The target is large subunit ribosomal protein L18 from Pentapetalae.

Target sequence: MTLLKRYVLRLFISLKYITANVVDRNNGRIVATASTVEHALKNSLECGRSCNAKAAAVVGEVLAMRLRVDGLEHGQGRGIHVNVNKEIEKKGFQNRTKIWAVVNALNNNGVKLILEDEDNIPPPGSSYIGRQRDDCTNPHD

Starting minibinder sequence: SELIDEMMDKMIRLTKIQMRYKRTGNKERLRRDLEELNLPELKELFERIAKIMHDDDFKFMKENFKKALKFIREVLN

Predicted complex (target, then binder):
Amino acid sequence: MTLLKRYVLRLFISLKYITANVVDRNNGRIVATASTVEHALKNSLECGRSCNAKAAAVVGEVLAMRLRVDGLEHGQGRGIHVNVNKEIEKKGFQNRTKIWAVVNALNNNGVKLILEDEDNIPPPGSSYIGRQRDDCTNPHD
Amino acid sequence: SELIDEMMDKMIRLTKIQMRYKRTGNKERLRRDLEELNLPELKELFERIAKIMHDDDFKFMKENFKKALKFIREVLN
């Protein structure tokens, strides 16, 4: 079974850290990660008491670089999926600037992002897992 | 504050508009999206907020807004 939405961006944000992961949904593995808590980034970020939008942008830039090194910046033609509105809902409105900064940095550094809230939304159960629809919709859509 | 919330909403929408253009190359859609966003309104929001806010996050967002404007000008001109 091949997922149309194979690579997804997952964010973990607190006052003191920002972590961004790209997850391969076929096997649940993280194929690339970047975080403000990494020793290599910690000195250049200076995230003292809290992480700011610049720190989030650096996380995005490093993640983009790691994706490009592995040849995954375009999600093997599928792109890397993210739902910005849902991330803001889950992480809270106060974190939207950091969420935006990660997404913006990825976009500016060669990552092919697919915005789920910008595309035509298929009927429930149709495209995410490759199954036919659960609702009473026309078979031909 | 409501002004900052509106600025962030529009800035997020602007970023999404740029992503759509990079994916599709569709300049006509870009123009329509920018008209619906109302770029002059977003410029005004940044100017009004800049009079009262000077923190690093705001400055970072303003720098990125200026870059987005430059990109749009180059694409549409």
């Amino acid at each position: 079974m091949t997922l149309l939405k194979r690579y997804v961006l997952r964010l973990f944000i607190s006052l003191k850290y920002i972590t961004a992961n790209v997850v391969d949904r076929n096997n649940g593995r993280i194929v690339a990660t970047a975080s403000t808590v990494e020793h290599a980034l910690k000195n250049s970020l200076e995230c003292g008491r809290s992480c700011n939008a610049k720190a989030a942008a650096v996380v995005g830039e490093v993640l983009a670089m790691r994706l490009r090194v592995d040849g995954l910046e375009h999600g093997q033609g599928r792109g890397i999926h993210v739902n910005v509105n849902k991330e803001i809902e889950k992480k809270g409105f106060q974190n939207r600037t950091k969420i935006w900064a990660v997404v913006n940095a990825l976009n500016n550094n060669g990552v092919k992002l697919i915005l789920e809230d910008e595309d035509n939304i298929p009927p429930p159960g149709s495209s995410y897992i490759g199954r036919q629809r659960d609702d009473c919709t026309n078979p031909h859509d | 504050s409501e002004l900052i919330d509106e600025m962030m909403d529009k800035m997020i929408r602007l970023t999404k508009i740029q992503m759509r253009y990079k994916r599709t190359g569709n300049k006509e859609r870009l123009r329509r999206d920018l008209e619906e966003l109302n770029l002059p309104e977003l410029k005004e929001l940044f100017e009004r907020i800049a009079k009262i806010m000077h923190d690093d996050d705001f400055k970072f967002m303003k720098e990125n807004f200026k870059k987005a404007l430059k990109f749009i000008r180059e694409v549409l001109n």

Nothing here is measured experimentally: all structures and binding effects are computational predictions.

## Variant 1: N64Q

If we introduce N64Q, we see much tighter predicted binding. On the binder's helix 4, N64 rests against the target's W100 and hydrogen-bonds to its N104, and glutamine does the same. The contacts alone do not explain the gain, though the extra methylene may let the amide meet its partner with less strain. We carry N64Q forward.

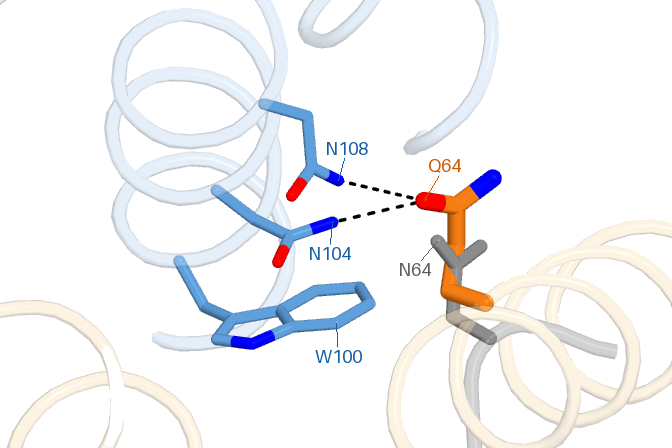
N64Q beside target W100, N104 and N108, with the old side chain in gray, the new one in orange and target residues in blue. In every panel, a dashed line is a polar contact in that particular model; a bond that most other predictions lack is treated as absent in the text.

## Variant 2: M8F

If M8F is introduced into the binder, binding is expected to weaken relative to the best design so far. Either side chain at this helix 1 position lies against target R96, T97 and W100. Farther along the helix, however, binder T15 loses touch with target N104, and binder M19 with target V103. A rigid ring probably settles less well than flexible methionine and disturbs its neighbours, so M8 stays.

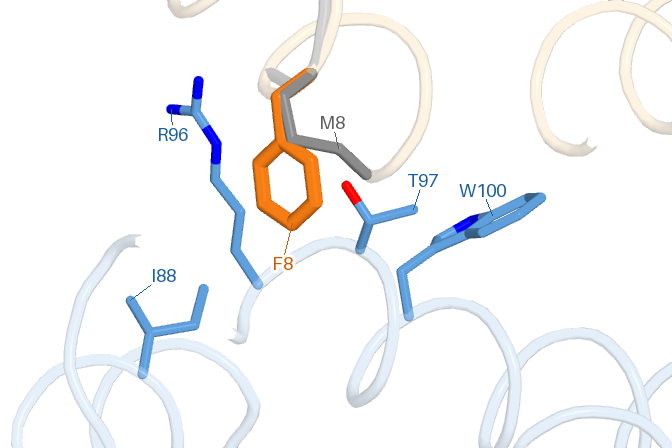
M8F with target I88, R96, T97 and W100, the old binder laid onto the new pose.

## Variant 3: T15R

The predicted affinity of the T15R variant, set against the best design so far, comes out far behind. On helix 1, T15 hydrogen-bonds to target W100 and sits against target N104. With arginine, the binder cannot be placed reliably, so there are no new contacts to interpret. A long, charged side chain may simply not fit here. We keep threonine.

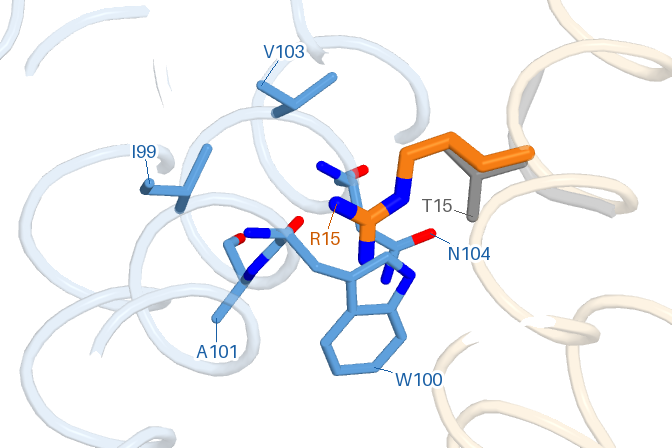
T15R laid onto the earlier design's pose, among target I99, W100, A101, V103 and N104.

## Variant 4: M11E

We try M11E, and modelled binding drops sharply. Glutamate still touches target W100 from helix 1, as methionine does, but it brings a charge to a largely nonpolar ring. Binder T15 also loses contact with target N104, and binder K16 loses its hydrogen bond to target N85. The likely cost is stripping water from a carboxylate without offering it a partner. M11 remains.

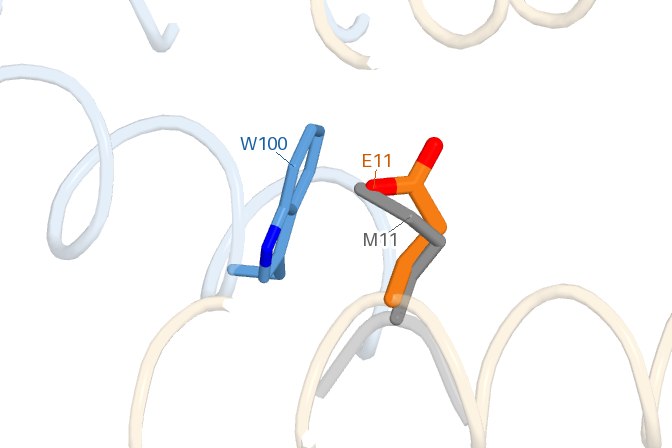
M11E next to target W100.

## Variant 5: M61D

As far as predicted binding goes, M61D is strongly detrimental. M61 leans on target W100 from helix 4, whereas the aspartate variant yields no dependable arrangement of the complex. Short, charged aspartate is presumably a poor substitute for methionine's hydrophobic cover over the ring. The swap is dropped.

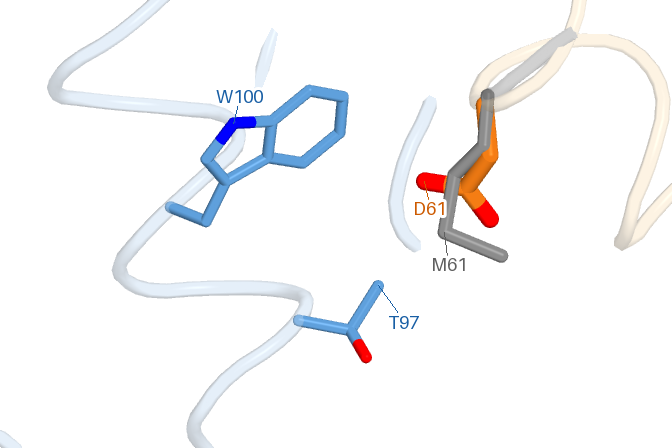
M61D laid onto the earlier design's pose, near target T97 and W100.

## Variant 6: E41R

Under the E41R variant, interaction with the target is predicted to be favoured. Position 41 is on the binder's helix 3, where neither glutamate nor arginine makes a lasting contact with the target. Reversing the charge might affect the binder's own fold or longer-range electrostatics, but the contacts give no explanation. E41R joins N64Q in the best design so far.

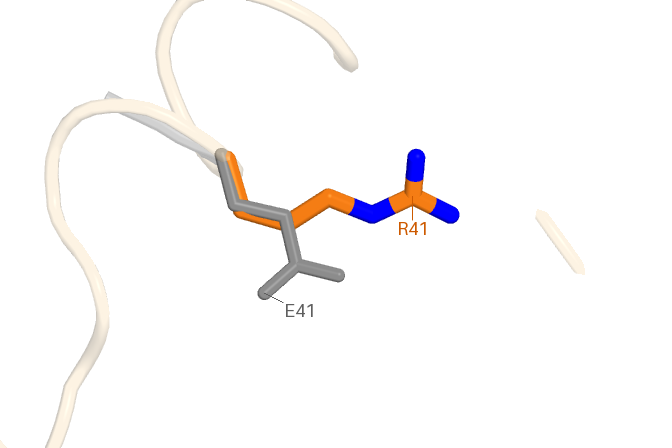
E41R with the old binder laid onto the new pose and no target residue close enough to draw.

## Variant 7: K16V

If we introduce K16V, we see much looser computed binding. From helix 1, K16 lies along target V84 and L115, hydrogen-bonds to N85 and forms a salt bridge with D117. Valine touches only target L115 and E118, the binder shifts, and its R23 parts from target I114. Losing lysine's reach and charged tip probably accounts for much of the damage. We retain K16.

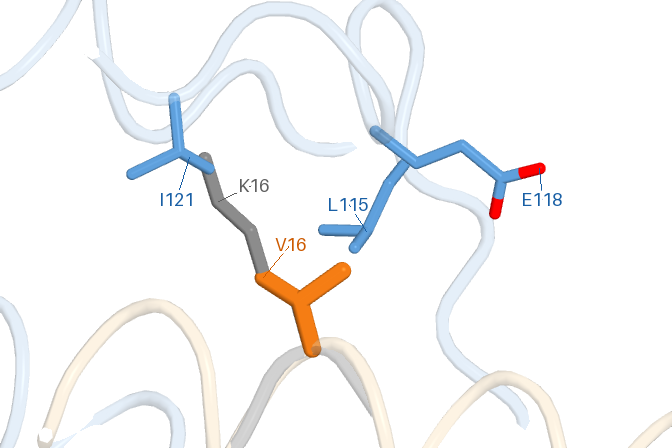
K16V with target L115, E118 and I121, the old binder laid onto the new pose.

## Variant 8: R32H

If R32H is introduced, predicted binding stays about the same. R32, on helix 2, has no persistent target partner, and histidine merely grazes target P124. The binder shifts and its K16 loses the salt bridge to target D117, which suggests that this bridge alone is dispensable. The swap is not kept.

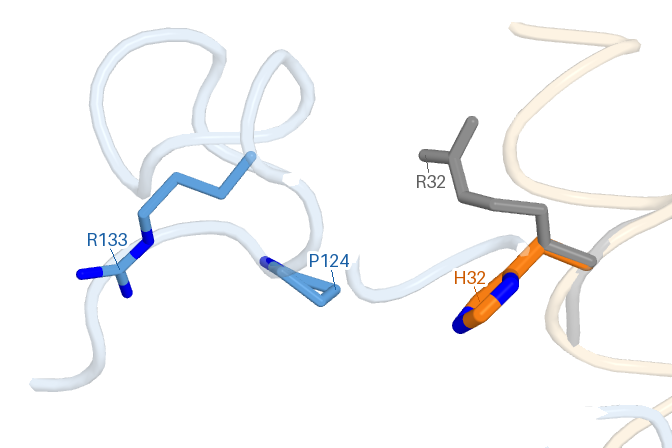
R32H near target P124 and R133.

## Variant 9: K16M

The modelled affinity of K16M comes out behind that of the best design so far. Methionine keeps the contact with target L115 but gives up those with V84, N85 and D117, while binder I12 newly meets target R96. The penalty is smaller than with valine, perhaps because methionine mimics lysine's long, unbranched stem, although it lacks the amino group. Lysine stays.

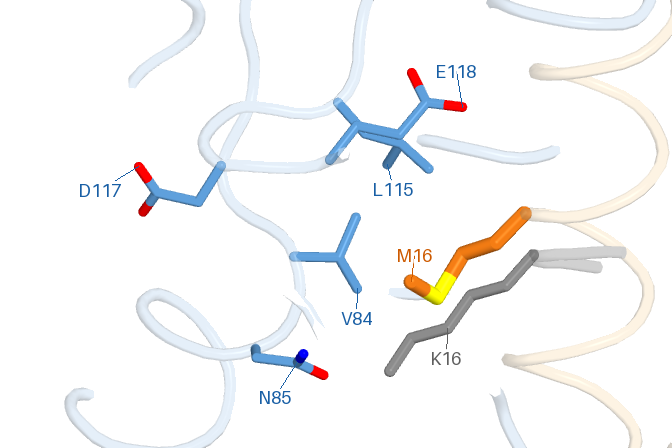
K16M among target V84, N85, L115, D117 and E118.

## Variant 10: F60A

We try F60A, and binding falls steeply in the model. The F60 ring on helix 4 nestles against target A53, A57 and W100. With alanine, the binder moves and this position meets target T33 instead. Binder T15 separates from target N104, and binder K16 from target V84 and N85. The ring appears to anchor the binder's placement, and we keep it.

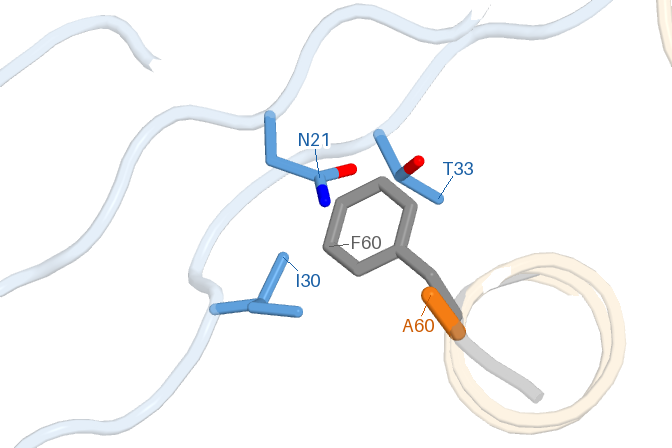
F60A with target N21, I30 and T33, the old binder laid onto the new pose.

## Variant 11: M19A

As far as binding the target goes, M19A is predicted to be beneficial. On helix 1, M19 reaches target V103, N107, L113 and L115, while alanine touches only L115. Binder K16 also lets go of target V84 and N85, and binder R20 loses its salt bridge to target E118. In return, binder T15 gains a hydrogen bond to target N104. Less bulk may let the helix seat more comfortably, outweighing the lost contacts. We carry M19A forward with N64Q+E41R.

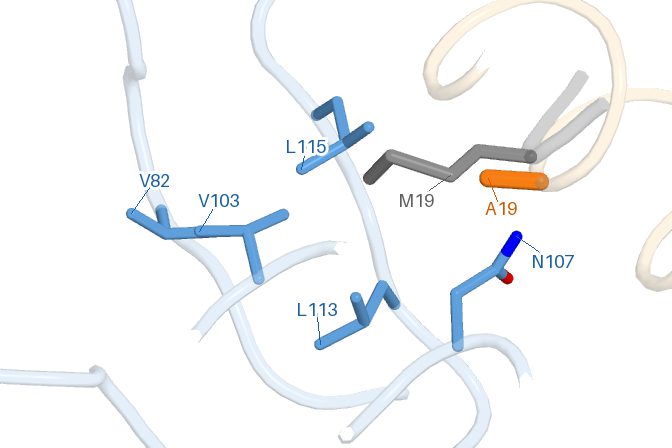
M19A among target V82, V103, N107, L113 and L115.

## Variant 12: I4E

Under I4E, the computed interaction is essentially unaffected. Isoleucine and glutamate alike only brush target R96 from the start of helix 1. No salt bridge appears, so a nearby opposite charge need not bring a gain. I4 stays.

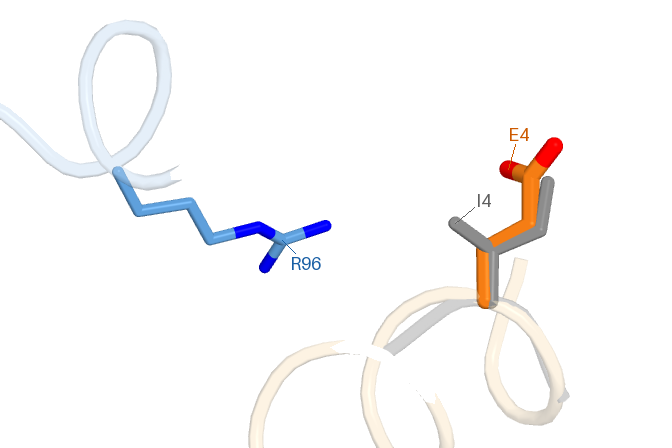
I4E beside target R96.

## Variant 13: Q18S

If we introduce Q18S, we see steady predicted binding. Q18 on helix 1 skims target N104, N107 and N108. Serine hydrogen-bonds to N107, and binder Q64 gains a hydrogen bond to target N108. These bonds may do little more than replace bonds to water. We leave Q18 in place.

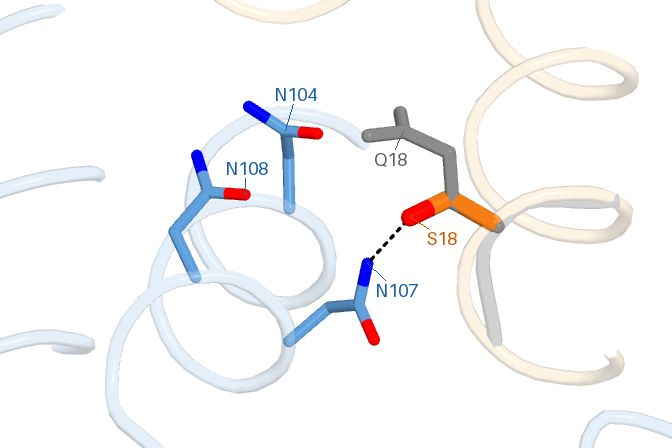
Q18S with target N104, N107 and N108.

## Variant 14: K16V

If K16V is introduced into the binder that now carries M19A, binding is expected to stay about the same. Here lysine touches only target L115. Valine keeps that contact and adds target E116, though binder T15 loses its hydrogen bond to target N104. Unlike in variant 7, lysine has no polar contacts to surrender, which may be why the same swap is now tolerated. It is not carried forward.

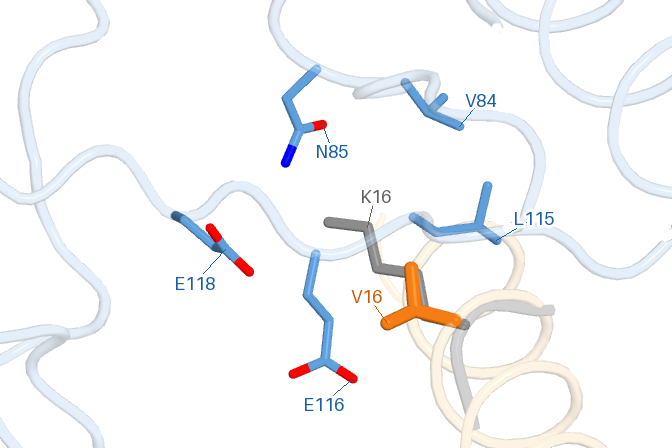
K16V among target V84, N85, L115, E116 and E118.

## Variant 15: D5N

The predicted affinity of D5N comes out even with the best design so far. Both side chains rest on target F93 from helix 1, and the salt bridge to target R96 becomes a hydrogen bond. A neutral polar partner seems sufficient for this arginine. We keep D5.

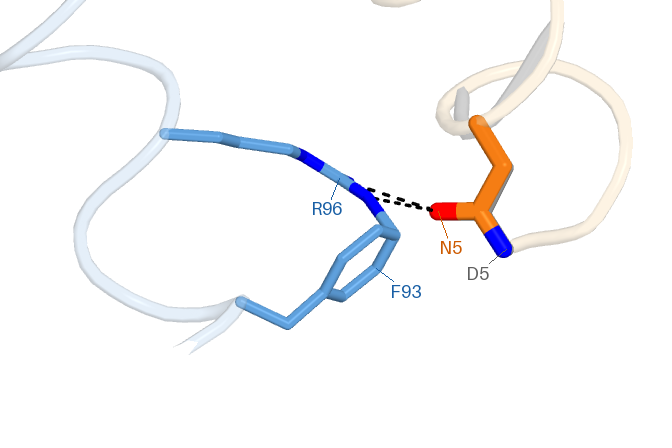
D5N beside target F93 and R96.

## Variant 16: T15Y

We try T15Y, and modelled binding drops heavily. T15 now hydrogen-bonds to both W100 and N104 of the target, while the tyrosine variant has no trustworthy placement. Tyrosine retains a hydroxyl but fares as poorly as arginine, pointing to size as the likely shared problem. T15 stays.

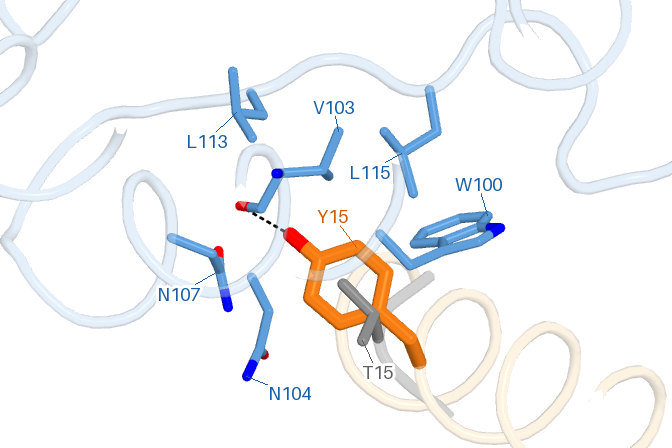
T15Y with target W100, V103, N104, N107, L113 and L115.

## The resulting design

The best design overall is N64Q+E41R+M19A, with a confidently modelled interface and far better predicted binding than the start.

Final sequence: SELIDEMMDKMIRLTKIQARYKRTGNKERLRRDLEELNLPRLKELFERIAKIMHDDDFKFMKEQFKKALKFIREVLN

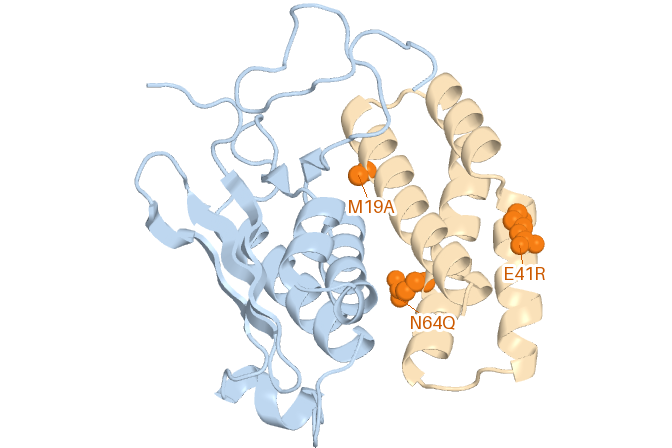
The whole final complex, with the target in pale blue, the binder in pale orange and the side chains changed by N64Q+E41R+M19A as orange spheres.

## What this target wants

The predictions favour a binder whose helices 1 and 4 surround target W100 with hydrophobic side chains: M8, M11, I12, F60 and M61. They prefer flexible methionine to phenylalanine at binder position 8, but the aromatic ring to alanine at 60. Beside this patch, they favour small, polar threonine at 15 and glutamine at 64, both engaging target W100 and N104.

Near target L115, alanine is preferred to methionine at binder position 19, and lysine at 16 seems to matter chiefly when it can reach target V84 and N85. Arginine is favoured at binder position 41 without an evident contact, while the swaps tried at 4, 5, 18 and 32 make little difference. The changes to avoid, according to the predictions, are acidic residues at 11 or 61, bulky ones at 15, and loss of the ring at 60.